# Side-chain changes in a nanobody against a bacterial helix-turn-helix regulator

The target is a bacterial helix-turn-helix transcriptional regulator.

Target sequence: MQRNRRPSLQTLRVLAALAERPRDWLYGLEIAERTALKSGSLYPILIRCAERGLLESQWLDPIEPGRPPRHAYRILPAGIRALEEAGGSSAPTTNPITSSREYFA

Starting nanobody, numbered sequentially along the chain: EVQLVESGGGLVQPGGSLRLSCAASGFTSNLIYTIGWVRRAPGKGEELVARILVITGYTSYADSVKGRFTISADISKNTAYLQMNSLRVEDTAVYYCARGPPFGGGTVSSFEYWGQGTLVTVSS

In silico complex, binder last:
Amino acid sequence: MQRNRRPSLQTLRVLAALAERPRDWLYGLEIAERTALKSGSLYPILIRCAERGLLESQWLDPIEPGRPPRHAYRILPAGIRALEEAGGSSAPTTNPITSSREYFA
Amino acid sequence: EVQLVESGGGLVQPGGSLRLSCAASGFTSNLIYTIGWVRRAPGKGEELVARILVITGYTSYADSVKGRFTISADISKNTAYLQMNSLRVEDTAVYYCARGPPFGGGTVSSFEYWGQGTLVTVSS
């Protein structure tokens, strides 16, 4: 019964970094910079997350001509759901920017 | 109940500094979220000036404050900070601390929880 096993802290850091820009493809170097993870920790996480359908990868050509393609990564809806589950929930507060202007007059 | 409480606002001269604090309480997570500082000057719309993704420490800033403002978070104290240096008259606004999910980009509409705001006035 292992359907909802909690991701590791390092895994959550990777998913959160990708979820900041969920439609963008990020290279491993960018993810490493945003998570402060070294390649030996980062790439096994990326591989396991891709196998579990939390993110996807593809080879993308770099902008610079003549450079080889590199792996890029993008979060999937299941990855966002894993972040939501790990973050829990709380009752919302009143949004003072969208509430009555009397508060500020 | 969940609560965000800002402090540290006040009157300061141009070129001065202030440090705003945002103390959070009642939340079930102290790590998997984004904290932002949003300001609104009288008669103007809101501006997201700084944002931090707490679990990674990744920050982003509006162009208007880059190099002058620094957002940070102390996870053990459930508190976020905005260090405001080299303040200008146009930085005068009510500053709100806001909290949202760890996804969805850096727009004001993504924030789910808000403090009551703290007034910063920059005037000679």
């Amino acid at each position: 019964m292992q359907r909802n096993r909690r991701p590791s802290l390092q895994t959550l850091r990777v998913l959160a970094a990708l979820a900041e820009r969920p439609r963008d493809w990020l290279y491993g170097l960018e993810i490493a910079e945003r998570t402060a993870l070294k390649s030996g920790s980062l790439y096994p996480i990326l591989i396991r997350c891709a196998e579990r359908g939390l993110l996807e990868s593809q080879w993308l050509d770099p902008i610079e001509p003549g450079r080889p393609p590199r792996h890029a990564y993008r979060i999937l809806p299941a990855g966002i759901r894993a972040l939501e589950e790990a973050g829990g929930s709380s009752a919302p507060t009143t949004n003072p920017i969208t509430s009555s202007r009397e508060y500020f007059a | 109940e969940v609560q965000l409480v800002e402090s540290g606002g006040g009157l300061v001269q141009p070129g001065g500094s202030l440090r705003l604090s945002c103390a959070a309480s009642g939340f079930t997570s102290n790590l998997i979220y984004t904290i932002g500082w949003v300001r609104r000057a009288p008669g103007k719309g809101e501006e997201l000036v700084a944002r931090i993704l707490v679990i990674t420490g990744y920050t982003s800033y509006a162009d208007s404050v880059k190099g002058r403002f620094t957002i940070s978070a102390d996870i053990s104290k459930n508190t976020a900070y905005l260090q405001m240096n080299s303040l200008r008259v146009e930085d005068t606004a009510v500053y709100y601390c806001a909290r949202g999910p760890p996804f969805g980009g850096g727009t004001v509409s993504s924030f789910e929880y808000w403090g009551q705001g703290t007034l910063v006035t920059v005037s000679s």

All structures and binding outcomes here are computed, not measured.

## Trial 1: Thr28 to Pro

Predicted binding by the Thr28 to Pro variant surpasses that of the starting design, making it the current lead. In CDR1, Thr28 only grazes the target stretch from Gly87 to Ser90, and proline has no consistent partner. The nanobody shifts, and its Tyr113 loses contact with target Ala91. Proline may help by restricting the loop's backbone, but the contacts do not explain the gain.

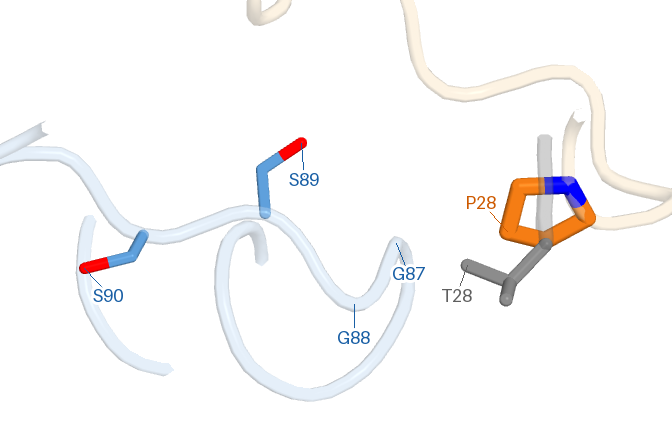
Thr28 to Pro beside target Gly87 through Ser90, with the old side chain gray, the new one orange and target residues blue. Each close-up shows one of several predicted models, with close polar atoms joined by dashes; some don't hold up in repeat predictions, and the text doesn't count them.

## Trial 2: Ser109 to Thr

With Ser109 to Thr included, the binder is expected to track the current lead closely. Although the pose moves, neither side chain at this CDR3 position keeps contact with the target, so the extra methyl group probably has little to act on. Ser109 stays.

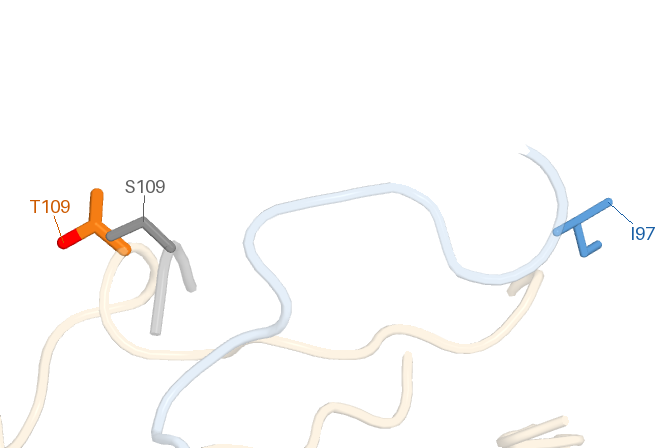
Ser109 to Thr, shown with target Ile97.

## Trial 3: Phe103 to Asp

The Phe103 to Asp variant is predicted to engage the target far less strongly than the current lead does, and is dropped. In CDR3, Phe103 rests against target Ala19, Ile80 and Glu84. The variant cannot be placed reliably, but a carboxylate plausibly suits neither the nonpolar residues nor the like charge of Glu84.

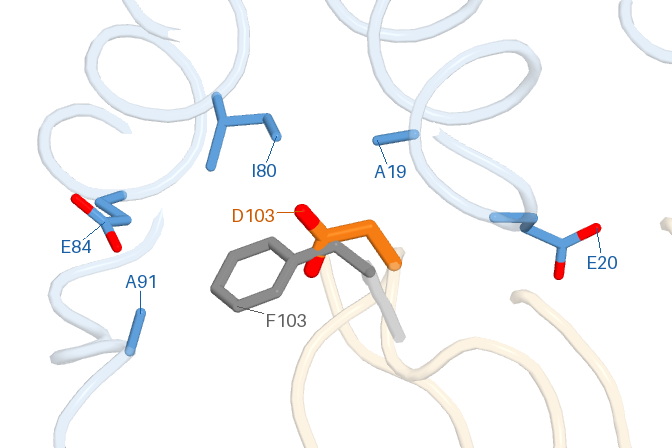
Phe103 to Asp laid onto the current lead's pose, with target Ala19, Glu20, Ile80 and Glu84.

## Trial 4: Ile32 to Leu

According to the prediction, the Ile32 to Leu variant binds about as well as the current lead. Both isomers reach from CDR1 to target Leu12, Ala86 and Gly87, suggesting that either supplies enough nonpolar surface. The adjusted pose adds a backbone hydrogen bond between binder Gly104 and target Ala19, without evident benefit. Ile32 stays.

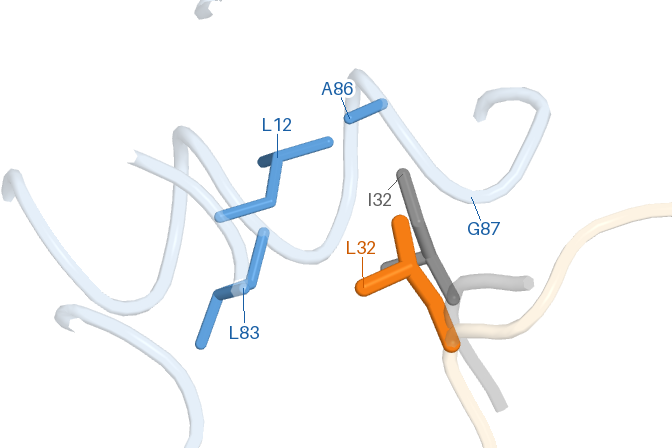
Ile32 to Leu among target Leu12, Leu83, Ala86 and Gly87.

## Trial 5: Phe103 to Ser

Computed binding by the Phe103 to Ser variant surpasses that of the current lead, and the change is carried forward. Serine gives up the ring's packing, only brushing target Ala19 and Ile80, while the nanobody resettles with its Pro102 against target Ala16. A small, neutral residue may let CDR3 sit better on this helix. The ring is evidently dispensable, which points to charge as aspartate's likely problem.

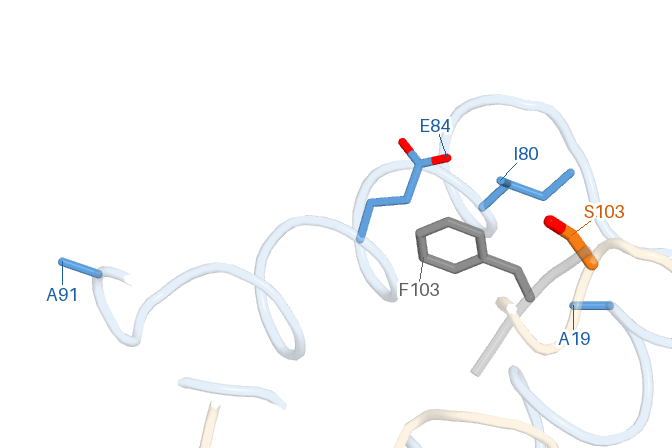
Phe103 to Ser, with target Ala19, Ile80, Glu84 and Ala91.

## Trial 6: Pro28 to Asn and Arg51 to Lys

With Pro28 to Asn and Arg51 to Lys, the binder is expected to underperform the current lead by a wide margin, so neither is kept. In the lead, Pro28 now touches target Pro92, and Arg51 in CDR2 forms a salt bridge with target Glu20. The variant has no trustworthy pose. Lysine keeps the charge but may lack the reach and hydrogen-bonding geometry of arginine, although either change could be responsible.

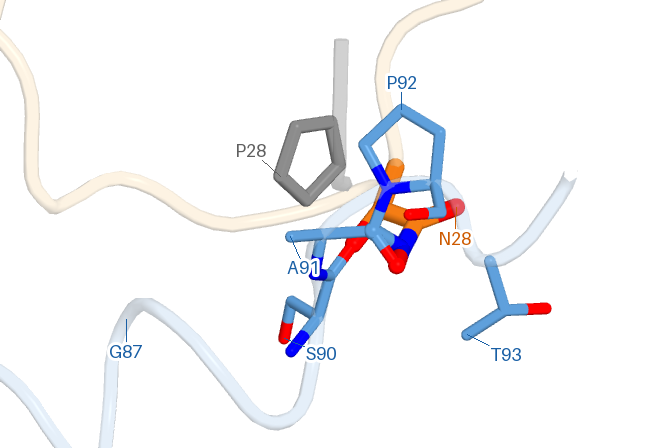
Pro28 to Asn, with target Gly87 and Ser90 through Thr93.

## Trial 7: Pro28 to Thr and Thr34 to Val

The variant with Pro28 to Thr and Thr34 to Val is modelled as engaging the target more strongly than the current lead, and replaces it. The restored Thr28 lies against target Ser90, where proline met Pro92. Binder residue 34, also in CDR1, only skims target Glu20 before and after its hydroxyl becomes a methyl.

In the shifted pose, binder Thr56 gains a hydrogen bond to the backbone of target Arg34. The benefit may therefore be indirect, and neither change can take sole credit.

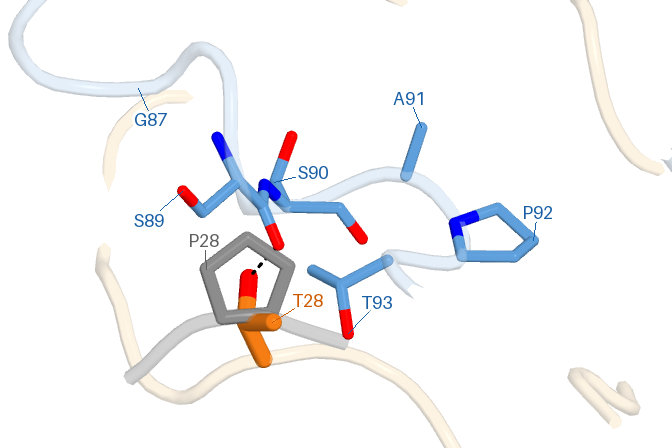
Pro28 to Thr, with target Gly87 and Ser89 through Thr93.

## Trial 8: Thr56 to Tyr and Arg99 to Gln

The variant combining Thr56 to Tyr and Arg99 to Gln is predicted to bind far worse than the current lead, and is set aside. Thr56 in CDR2 fits against target Arg13 and Thr35 while hydrogen bonding to the Arg34 backbone. Arg99 in CDR3 has no regular target partner. No dependable pose emerges, so the cause is uncertain: tyrosine may be too bulky, or Arg99 may support its own loop.

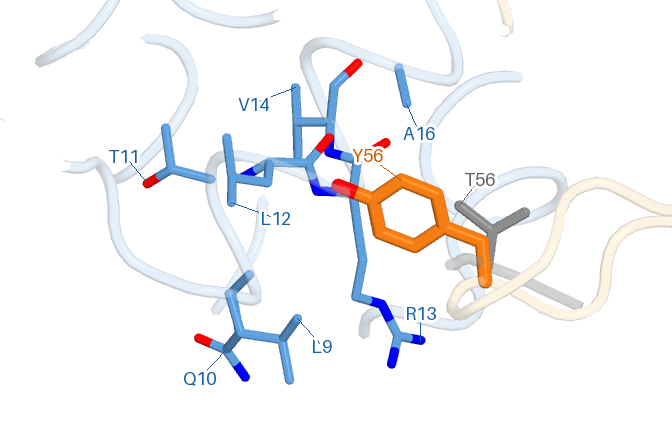
Thr56 to Tyr laid onto the current lead's pose, with target Leu9 through Val14 and Ala16.

## Trial 9: Pro102 to Gly

Predicted binding by the Pro102 to Gly variant trails far behind that of the current lead. Proline presses on target Ala16, whereas glycine, in an altered pose, makes only glancing contact with Ala16, Ala19 and Glu20. Removing the ring probably costs both nonpolar packing and CDR3 rigidity. Pro102 stays.

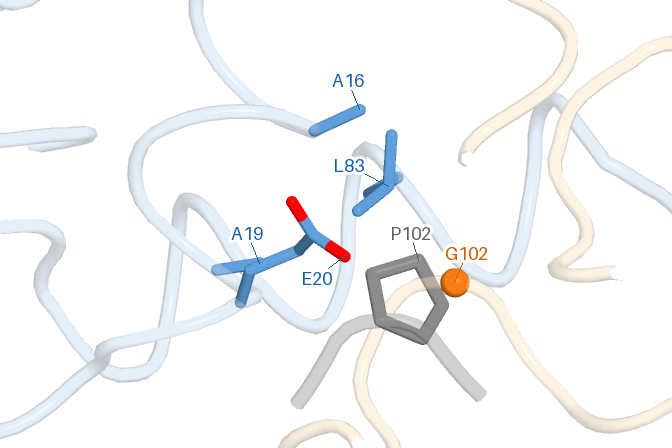
Pro102 to Gly, with target Ala16, Ala19, Glu20 and Leu83.

## Trial 10: Ile32 to Leu and Pro102 to Ile

With Ile32 to Leu and Pro102 to Ile, the binder is expected to underperform the current lead, which stands. Ile102 extends beyond target Ala16 to Ala19 and Glu20. The pose moves, and Leu32 keeps target Leu83 and Ala86 but loses Leu12. Leucine alone was about neutral in an earlier lead, so suspicion falls more on Ile102, whose broader contact may not compensate for proline's backbone constraint.

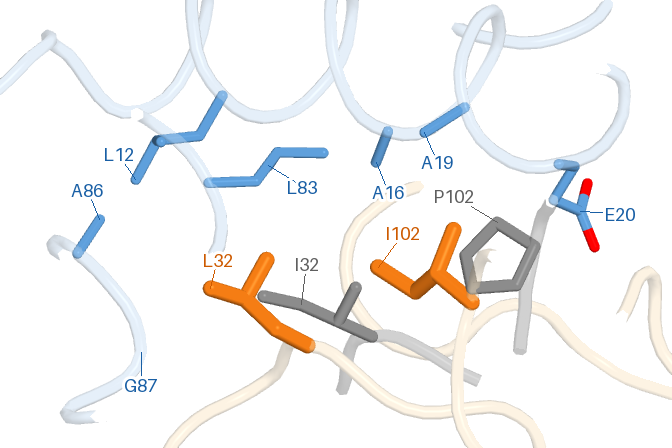
Ile32 to Leu and Pro102 to Ile, with target Leu12, Ala16, Ala19, Glu20, Leu83 and Ala86.

## Trial 11: Arg51 to Ser and Arg99 to Tyr

The variant with Arg51 to Ser and Arg99 to Tyr is computed to engage the target much less strongly than the current lead, and is dropped. Serine loses the salt bridge to target Glu20, while position 99 has no lasting contact either way. As the nanobody moves, its Ile32 leaves target Leu12 and Ala86, though its Arg40 and Pro102 pick up target Phe104 and Ala19, respectively. The missing charge pair is a likely cause, but is not tested alone.

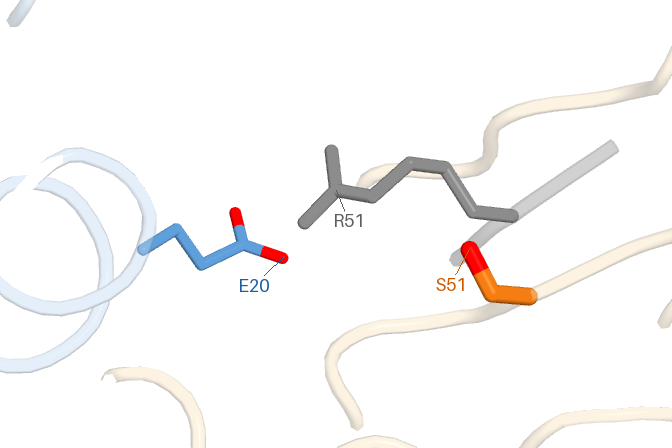
Arg51 to Ser, shown with target Glu20.

## Trial 12: Leu31 to Val and Leu53 to Trp

According to the prediction, the variant with Leu31 to Val and Leu53 to Trp binds far worse than the current lead. Leu31 in CDR1 hardly reaches target Leu9, while Leu53 in CDR2 sits against target Ala16 and Glu20. A large indole could crowd that helix, but the variant's placement is uncertain and the changes are not separated. Both leucines stay.

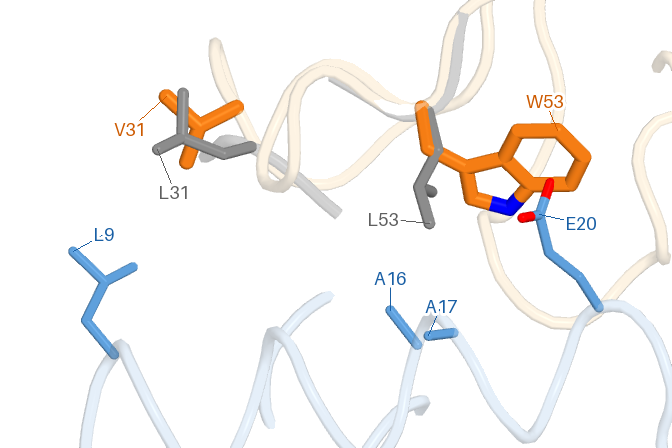
Leu31 to Val and Leu53 to Trp laid onto the current lead's pose, with target Leu9, Ala16, Ala17 and Glu20.

## Trial 13: Leu53 to Asn and Tyr58 to Arg

Modelled binding with Leu53 to Asn and Tyr58 to Arg falls far below that of the current lead, and neither is kept. Leu53 normally covers target Ala16 and Glu20, and Tyr58, also in CDR2, leans on target Arg34. No convincing pose results. Either change could hurt, since asparagine brings polarity to a packing site and arginine would face another positive charge.

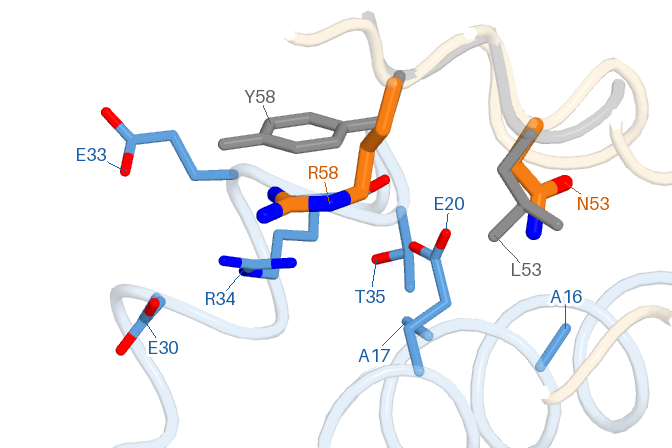
Leu53 to Asn and Tyr58 to Arg laid onto the current lead's pose, with target Ala16, Glu20, Glu33 and Arg34.

## Trial 14: Arg51 to Asn and Pro102 to Ile

As long as it carries Arg51 to Asn and Pro102 to Ile, the binder is expected to underperform the current lead. The salt bridge to target Glu20 disappears, and Ile102 again spreads over target Ala16, Ala19 and Glu20. After a shift, binder Ser29 hydrogen bonds to the backbone of target Gly87, but binder Ile32 loses target Leu12 and Ala86. The gains apparently do not cover the losses, and the lead stands.

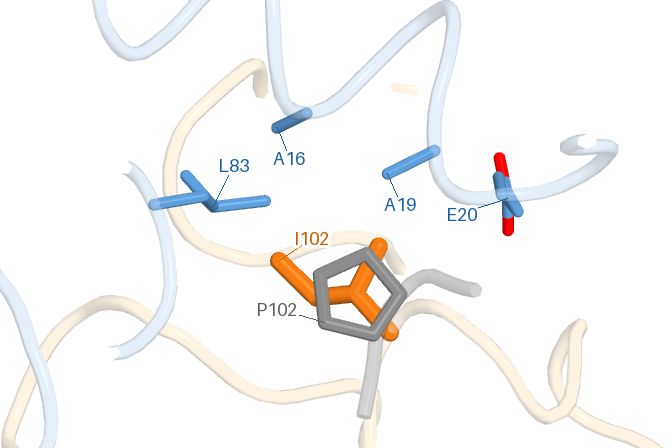
Pro102 to Ile, with target Ala16, Ala19, Glu20 and Leu83.

## Trial 15: Tyr58 to Trp and Ser103 to Asn

The variant with Tyr58 to Trp and Ser103 to Asn is predicted to engage the target less strongly than the current lead, and is dropped. Trp58 touches target Glu33 as well as Arg34, and Asn103 settles on target Ala19, which serine only grazed. However, the pose changes and binder Thr56 loses its hydrogen bond to the target Arg34 backbone. Extra bulk at either site may displace a more useful interaction.

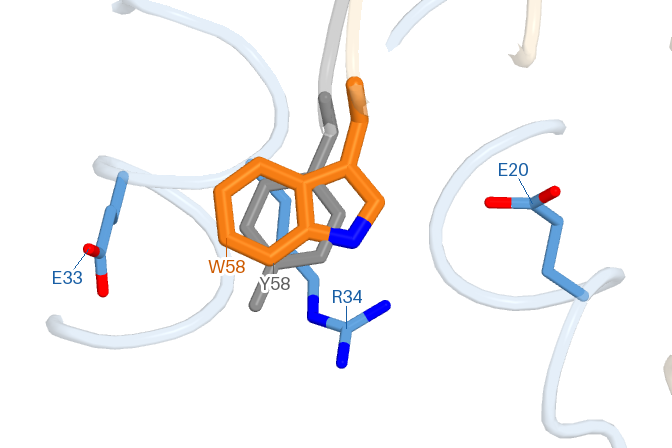
Tyr58 to Trp, with target Glu20, Glu33 and Arg34.

## Trial 16: Leu53 to Ser

According to the prediction, the Leu53 to Ser variant binds far worse than the current lead. Serine trades packing against target Ala16 and Glu20 for a hydrogen bond to Glu20. The nanobody shifts, and its Thr56 loses both target Thr35 and the bond to the target Arg34 backbone. This isolated change suggests that leucine's nonpolar fit also helps seat the rest of CDR2. Leu53 stays.

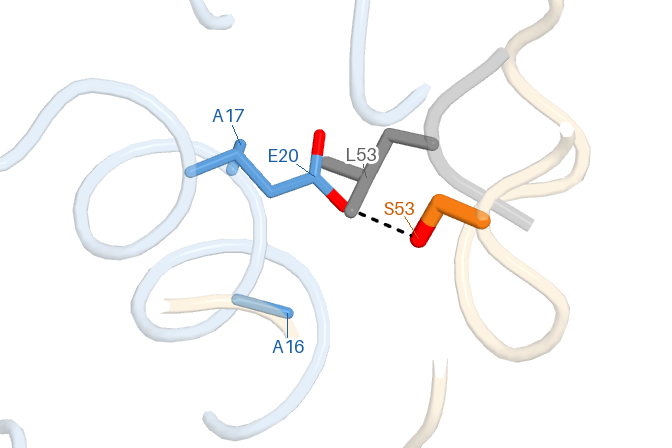
Leu53 to Ser, with target Ala16, Ala17 and Glu20.

## Trial 17: Leu53 to Ser and Pro102 to Phe

Computed binding with Leu53 to Ser and Pro102 to Phe lags far behind that of the current lead, so both are dropped. The original residues each rest on target Ala16, and the variant finds no reliable arrangement. Ser53 alone already brings a large predicted loss, so phenylalanine's own effect is unknown.

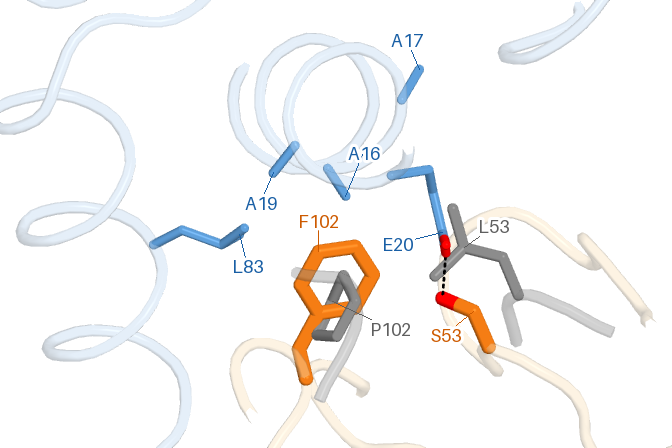
Leu53 to Ser and Pro102 to Phe laid onto the current lead's pose, with target Ala16, Ala19, Glu20 and Leu83.

## Trial 18: Thr28 to Gln

With Thr28 to Gln, the binder is expected to roughly match the current lead. Threonine's contact with target Ser90 gives way, in a shifted pose, to faint contact with Gly87 and Gly88. That Ser90 contact therefore seems to matter little. Thr28 stays.

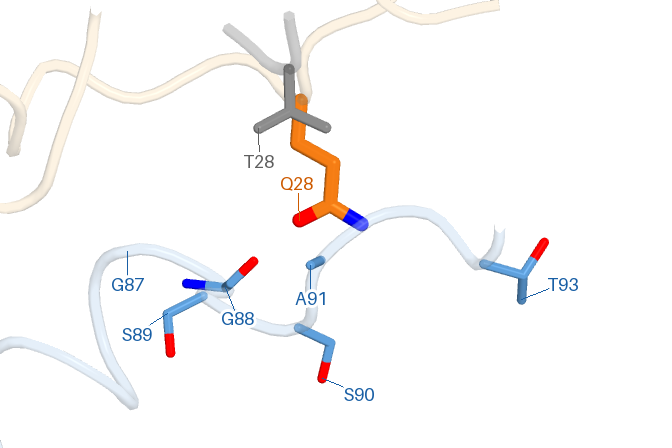
Thr28 to Gln, with target Gly87 through Ala91 and Thr93.

## The resulting design

The best design overall comes from trial 7. It differs from the start by Thr34 to Val and Phe103 to Ser, and is predicted to bind far better, with moderate confidence in the modelled interface.

Final sequence: EVQLVESGGGLVQPGGSLRLSCAASGFTSNLIYVIGWVRRAPGKGEELVARILVITGYTSYADSVKGRFTISADISKNTAYLQMNSLRVEDTAVYYCARGPPSGGGTVSSFEYWGQGTLVTVSS

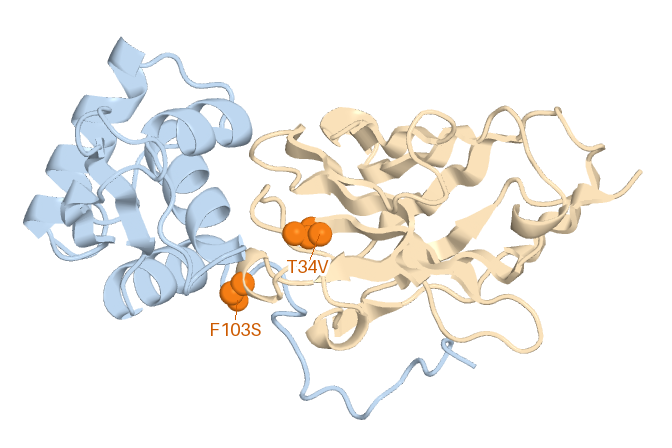
The whole final complex, with the target pale blue, the binder pale orange, and the side chains from Thr34 to Val and Phe103 to Ser as orange spheres.

## What this target wants from a binder

The predictions favor a close fit along the target helix from Leu9 to Glu20. That means a medium-sized nonpolar residue at binder position 53 and proline at 102, both against target Ala16, with Arg51 pairing with target Glu20. Single changes support Leu53 and Pro102, while the case for Arg51 rests on paired ones.

Around this core, the favored model places binder Ile32 against target Leu12, Leu83 and Ala86, and binder Thr56 and Tyr58 at target Arg34. Binder Ile55 covers target Leu9, Leu12 and Arg13, and framework residues Glu46, Tyr96 and Trp114 meet target Phe104, though none of these four binder positions is varied. Small, neutral serine is preferred at 103. Val34 is supported only alongside the return to Thr28, and positions 28 and 109 allow some latitude.

The predictions argue against aspartate at 103, glycine at 102 and serine at 53. Less directly, they discourage replacing Arg51 or adding bulk at 53, 56 and 58, even when a variant gains new contacts in return.